The target is barstar, the bacterial inhibitor of the ribonuclease barnase: MDERREAIEIDLSAVTTPGELHTVLASALGFPDFYGRNWAAFWDAITGLVEMPRRLRLVGWAGFAAQLPDEARHLRGCLADALTQFPEWSAAVEAVEPSTAPDDGGW

The starting design is a three-helix minibinder of 76 residues: SPLIEELAASLIQLKHLEPPVKRRSPEEIYGEAVEIQELAEEVYARVSEEDRERAEAYMDRIEKIVERIIELLEAR

Here is the predicted structure of the unmutated complex.
Amino acid sequence: MDERREAIEIDLSAVTTPGELHTVLASALGFPDFYGRNWAAFWDAITGLVEMPRRLRLVGWAGFAAQLPDEARHLRGCLADALTQFPEWSAAVEAVEPSTAPDDGGW
Amino acid sequence: SPLIEELAASLIQLKHLEPPVKRRSPEEIYGEAVEIQELAEEVYARVSEEDRERAEAYMDRIEKIVERIIELLEAR
Repeated sequence: MDERREAIEIDLSAVTTPGELHTVLASALGFPDFYGRNWAAFWDAITGLVEMPRRLRLVGWAGFAAQLPDEARHLRGCLADALTQFPEWSAAVEAVEPSTAPDDGGW
Repeated sequence: SPLIEELAASLIQLKHLEPPVKRRSPEEIYGEAVEIQELAEEVYARVSEEDRERAEAYMDRIEKIVERIIELLEAR
């Protein structure tokens, strides 16, 4: 029986610091309590500790990426690398803006 | 922790065994999955109390991935 989530949305619109980003990601994706809140820990979590959804929708990406460009680059890199290395286990990611059609906000 | 890294590596090896796997028979996939799980169990037995919660998270995932691999092999 396949229990894998079809889609998860993560709202990034209120994120203003790296710490807030890791909190939002950990909560939305169900990371264990020992999550180290860094990009190496994020990689371990999305490739090993949790079952990723088939699709991951990042709401408010454009604003988030403008405000925290280094964090956006790391997050995009981890998600893209995971999908490349483990296509059957990793999420297909899309950027979404509230109340508008998906745009090309860097995906 | 080196032992936690070994568990993480075992989990990654299992993900590479998810069917379909090119040029691998169901019997080969099953045998490799069981062997990786058994090796991971031996590593887990050596994990310190301080690392036990983290190790258990990996072992739970290893078990679930092995179960999924078996399900996919039986559906073929």

The site on barstar is largely made of loops. It offers the aromatic rings of F34, F86 and W89, along with a stretch, T47, G48 and L49, where the glycine leaves the backbone easy to approach. From helix 1 of the starting binder, L11 rests on target G48, while I12, K15, H16 and E18 gather around target F86 and W89. From helix 3, E53, R54 and A57 meet target F34, Y58 and R61 meet target L49, and I65 and R68 meet target W89.

All structures and binding outcomes here are computed, and none has been tested by experiment. Each mutant is made from the best design so far, the baseline, and is compared with it.

The first mutant combines L11D, K15F and R68L, and is a far poorer predicted binder. In the baseline, binder L11 lies against target G48, K15 hydrogen-bonds to the backbone of target T47, and R68 leans on target W89. The mutant has no reliable placement on barstar, so its new contacts cannot be read. An aspartate is costly to bury and a phenylalanine side chain cannot donate a hydrogen bond, but the three changes cannot be judged separately.

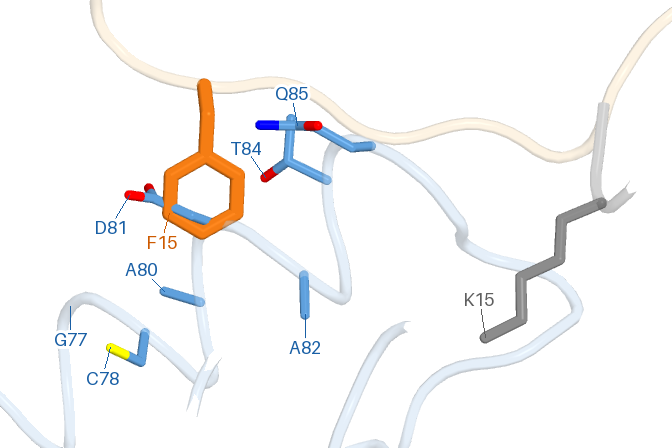
Binder change K15F with target residues including G77, D81, T84 and Q85; in the close-ups the old side chain is gray, the new one orange and the target's residues blue. These views use one predicted model apiece and draw its polar contacts as dashes; the text counts only contacts that most of the models share.

With K15E, R54E and I65E, the design is predicted to bind much more weakly. All three original side chains lie on target aromatics: K15 on F86 and W89, R54 on F34, and I65 on W89. No dependable complex emerges with the glutamates. Carboxylates are poor partners for ring faces, and the added negative charge probably sits badly with an already acidic target.

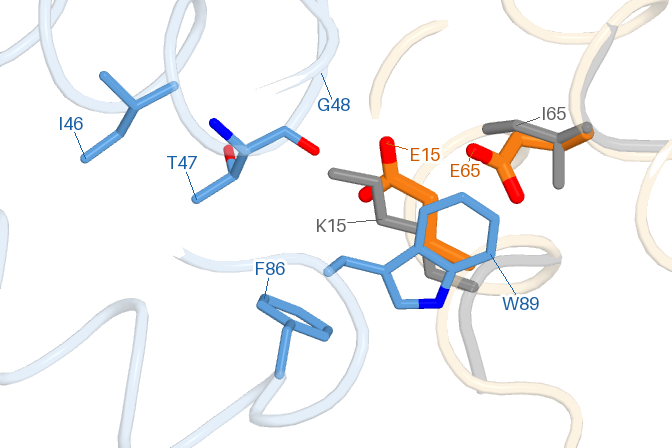
Binder changes K15E and I65E with target I46, T47, G48, F86 and W89.

K15H on its own gives a poorer predicted binder. The lysine can lay its long hydrocarbon stem along target F86 and W89 and still reach the T47 backbone. Histidine is shorter and stiffer and may be unable to do both, although the mutant's position is too uncertain to confirm this.

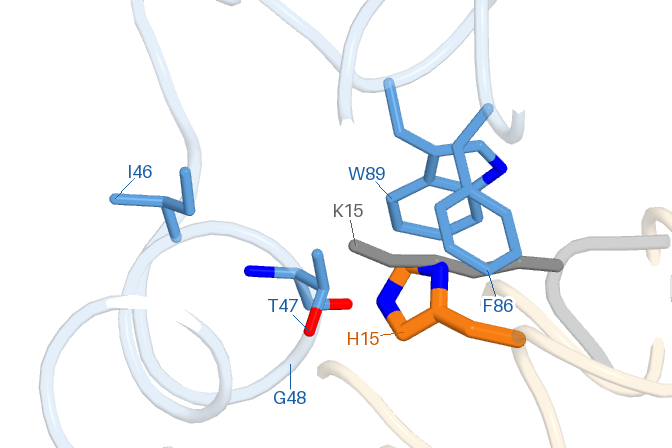
Binder change K15H beside target I46, T47, G48, F86 and W89.

R68V, in helix 3, weakens predicted binding sharply. The arginine sits near a like charge, target R54, so removing it might look helpful. However, it also rests on target W89, and with valine the binder finds no settled position. A short, branched side chain may fail to reach the indole, and valine is also less comfortable in a helix.

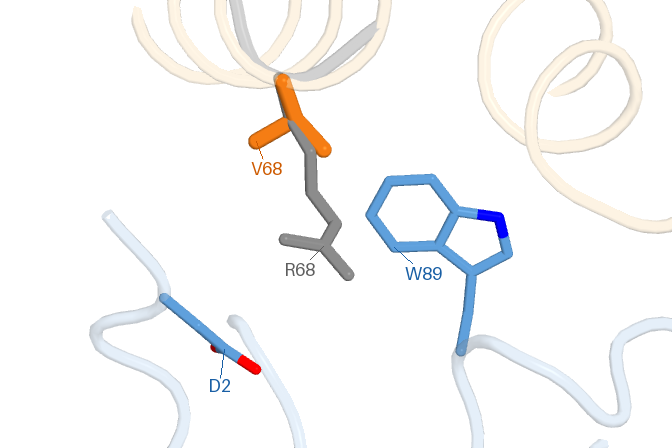
Binder change R68V with target D2 and W89.

Q37L, in helix 2, is predicted to bind more weakly. The glutamine has no lasting contact with barstar and the leucine mutant cannot be placed with confidence, so the contacts do not explain the loss.

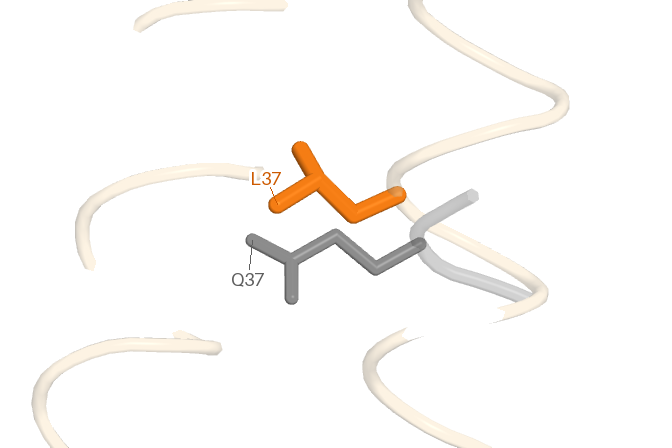
Binder change Q37L, with no target residue close enough to draw.

Together, K15V, R61G and E71R make a much poorer predicted binder, with no clear docking arrangement. Valine cannot reproduce the hydrogen bond from binder K15 to target T47. Glycine removes the side chain that R61 lays against target L49 and E51, and it may loosen helix 3. Binder E71 only grazes target M1, which makes the other two changes the likelier causes, though neither is isolated.

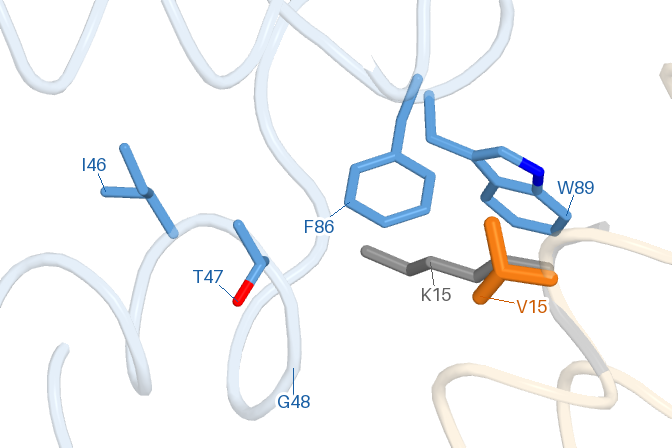
Binder change K15V near target I46, T47, G48, F86 and W89.

The single change A9R, in helix 1, is predicted to bind far more weakly. The alanine makes no consistent contact with the target, yet with arginine the modelled complex becomes unreliable. Nothing in the contacts accounts for this, and the starting design remains the baseline.

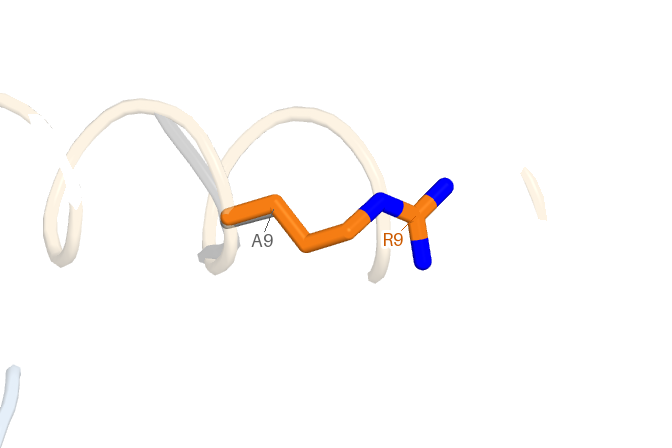
Binder change A9R, with no target residue in drawing range.

A9R combined with K22E and I65S is a better predicted binder. Binder positions 9 and 22, the latter in the loop after helix 1, have no steady target contact before or after, and serine at 65 gives up the isoleucine's contact with target W89. Since A9R alone is harmful, its effect evidently depends on one or both companions. All three changes pass into the baseline.

The binder also sits differently in this model. Its I12 moves from target F86 to D44, G48 and L49, H16 hydrogen-bonds to target T47, and R61 hydrogen-bonds to the backbone of target L49. A smaller residue at 65 may permit that shift, but no one change can be given the credit.

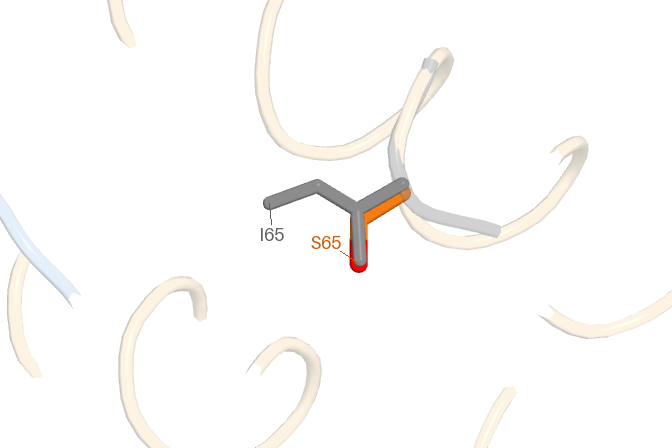
Binder change I65S, with no target residue near enough to show.

The mutant carrying P2A, R23D and E63I is predicted to bind much more weakly. These positions lie at the start of helix 1, in the loop and in helix 3, and none is in regular contact with barstar in the baseline. The mutant loses its defined position for reasons the contacts do not reveal.

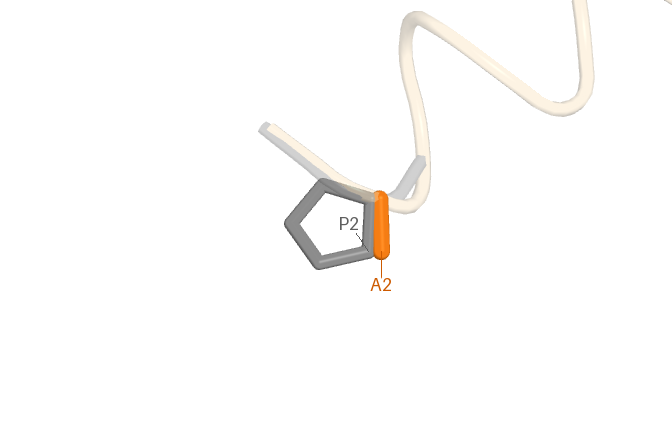
Binder change P2A, with no target residue close enough to draw.

E18L, P19S and R61Y yield a far poorer predicted binder. In the baseline, binder E18 rests on target W89, P19 brushes target Q85 and F86, and R61 bonds to the backbone of target L49. The replacements have no trustworthy contacts to inspect. A rigid tyrosine would struggle to put a donor where the flexible arginine does, which is one plausible cause among the three changes.

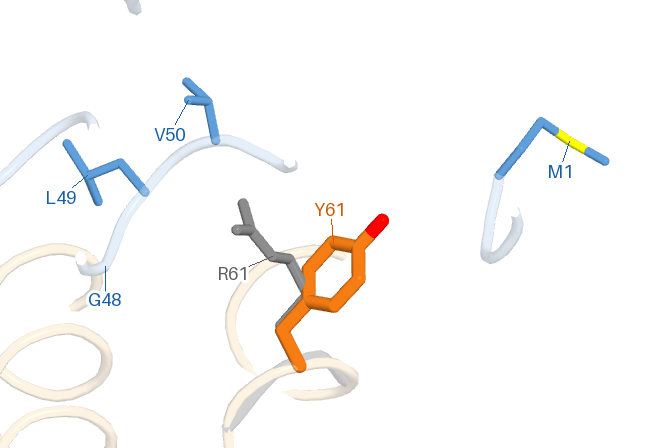
Binder change R61Y with target M1, G48, L49 and V50.

Predicted binding falls steeply with I12P. The isoleucine sits in the middle of the site, against target D44, G48 and L49, and the proline mutant has no convincing fit. Proline offers less hydrophobic reach and lacks the amide hydrogen that a helix needs, so it probably damages both the contact and helix 1 itself.

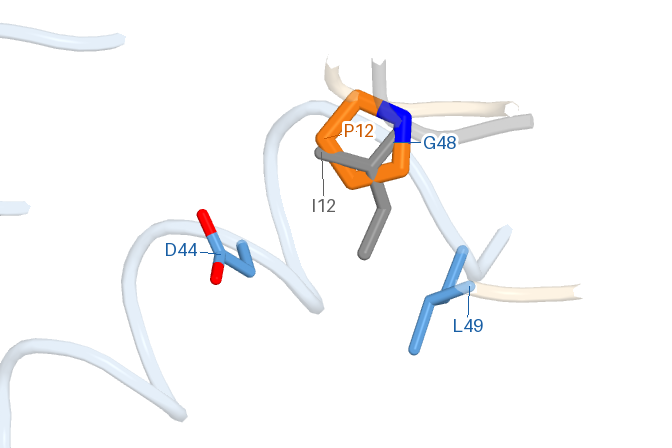
Binder change I12P with target D44, G48 and L49.

H16T is a much poorer predicted binder. The histidine does two jobs, hydrogen-bonding to target T47 and setting its ring against target F86. Threonine can also form hydrogen bonds, but it is shorter and has no ring, which may be why the mutant fails to settle on the site.

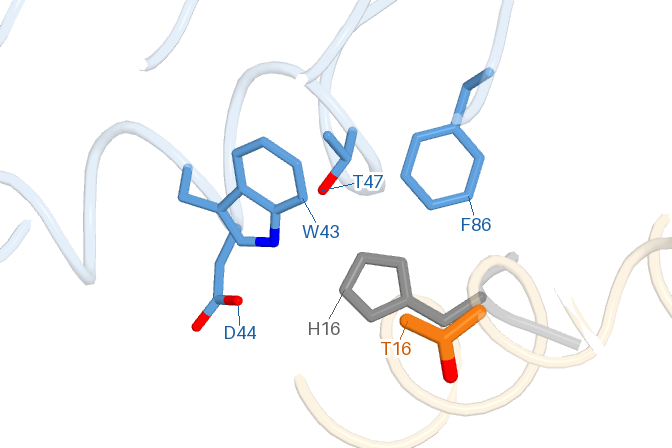
Binder change H16T with target W43, D44, T47 and F86.

P20R, at the end of helix 1, is predicted to bind far more tightly. Neither proline nor arginine holds a steady contact with barstar, so direct contacts do not explain the gain. Replacing the second of two consecutive prolines may let the end of the helix adopt a more suitable shape, and a positive charge may help at a distance against an acidic target. R20 joins the baseline.

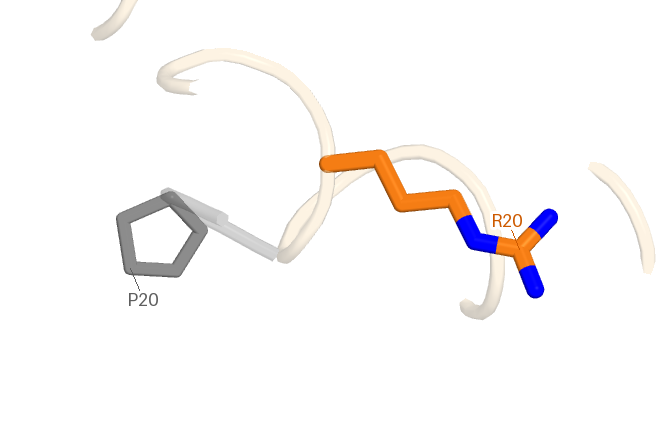
Binder change P20R, with no target residue in drawing range.

With V43A, E63R and S65Y, the design becomes a far poorer predicted binder. None of the original residues engages barstar consistently, and the mutant's placement is uncertain, so any explanation is tentative. Tyrosine may crowd the interface at a position where serine leaves room, or alanine at 43 may weaken the packing of helix 2 within the binder.

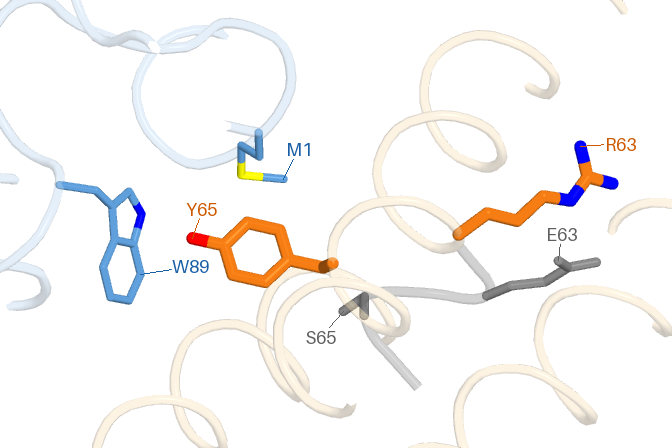
Binder changes S65Y and E63R with target M1 and W89.

The combination of I4L, E5D and Y58A is predicted to bind much more weakly. All three positions surround target F34: binder E5 lies against the ring, I4 skims it, and Y58 lightly touches it along with target P32 and L49. The mutant cannot be docked reliably. The first two changes look conservative, but together with the loss of the tyrosine ring they may leave F34 poorly covered.

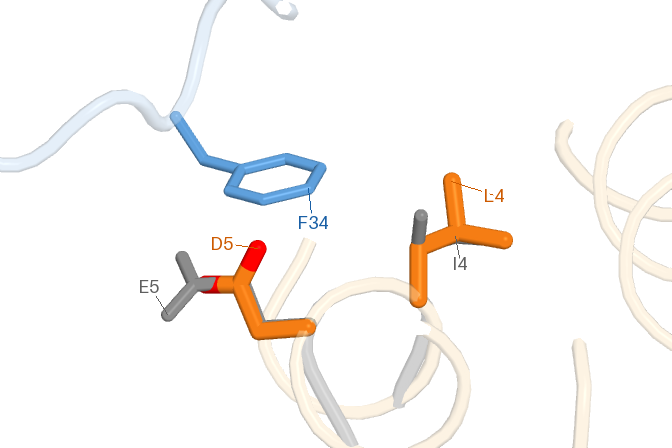
Binder changes E5D and I4L with target F34.

E5W, P19W and R61M produce a much poorer predicted binder, without a well-defined complex. In this baseline, binder E5 contacts target F34 and P19 contacts target F86, and tryptophans may simply be too large for those spaces. The methionine side chain keeps much of arginine's length but cannot supply its hydrogen bond to the backbone of target L49. Any of these could contribute.

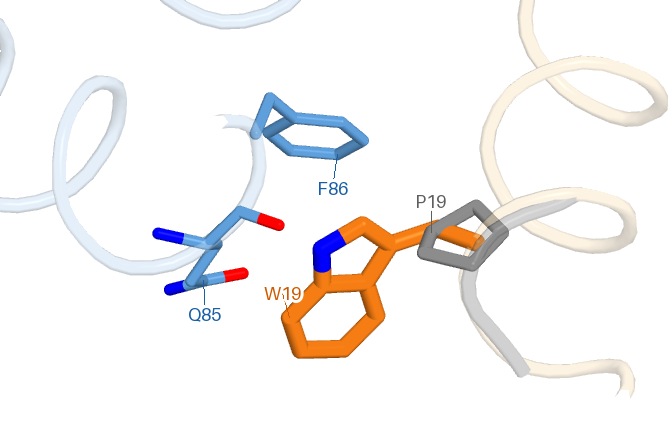
Binder change P19W with target Q85 and F86.

R23D, Q37L and E63I together are predicted to bind more tightly, and all three are kept. None of these positions has a lasting target contact before or after, but elsewhere binder H16 now packs against target T47, its hydrogen-bond partner. The effect is presumably indirect, perhaps through the loop or the packing between helices. Each change has appeared in a poorer mutant, Q37L alone and the other two alongside P2A, so the surrounding sequence seems to matter a good deal.

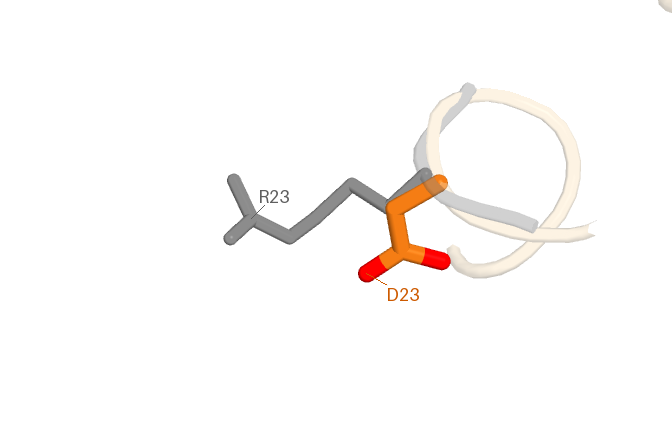
Binder change R23D, with no target residue near enough to show.

L11H, in helix 1, is a far poorer predicted binder. The leucine now makes only glancing contact with target G48 and L49, yet histidine leaves the binder without a secure position. As with the earlier mutant containing L11D, a polar group may be unwelcome here, either beside the target or against the binder's own core.

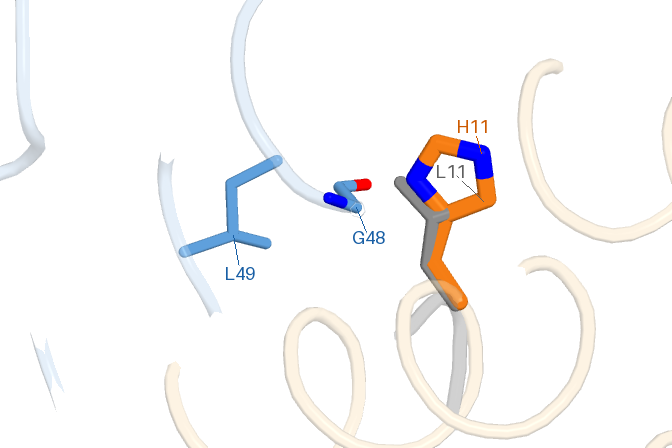
Binder change L11H with target G48 and L49.

The best design carries A9R, P20R, K22E, R23D, Q37L, E63I and I65S, and is a far better predicted binder than the start, with a confidently modelled interface: SPLIEELARSLIQLKHLEPRVEDRSPEEIYGEAVEILELAEEVYARVSEEDRERAEAYMDRIIKSVERIIELLEAR

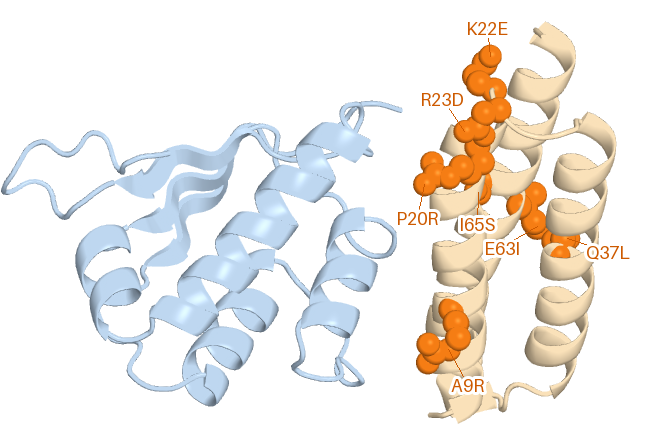
The whole final complex, with barstar pale blue, the binder pale orange and the side chains that differ from the start as orange spheres.

The predictions favor a binder that lays helix 1 across the site. At one end, binder I4, E5 and the small A8 cover target F34. In the middle, a hydrophobic I12 fits against target D44, G48 and L49, with a nonpolar L11 beside it. Farther along, the long K15 spans target G48 and W89, H16 offers both a hydrogen bond to target T47 and a ring to target F86, and the compact P19 also meets F86. Helix 3 supplies long, positively charged donors: binder R54 forms a salt bridge with target D33, and R61 bonds to the backbone of target L49.

The predictions disfavor proline at 12, histidine at 11, and the shorter replacements tried at 15, 16 and 68. Combined changes also argue, less directly, against adding carboxylates beside the target's aromatic rings, trimming the side chains around target F34, or replacing binder R61. None of the retained changes touches barstar steadily in the final model. What the predictions favor is keeping the contact residues above while adjusting their surroundings, most clearly with arginine in place of proline at 20, and judging each such change in the sequence that will carry it.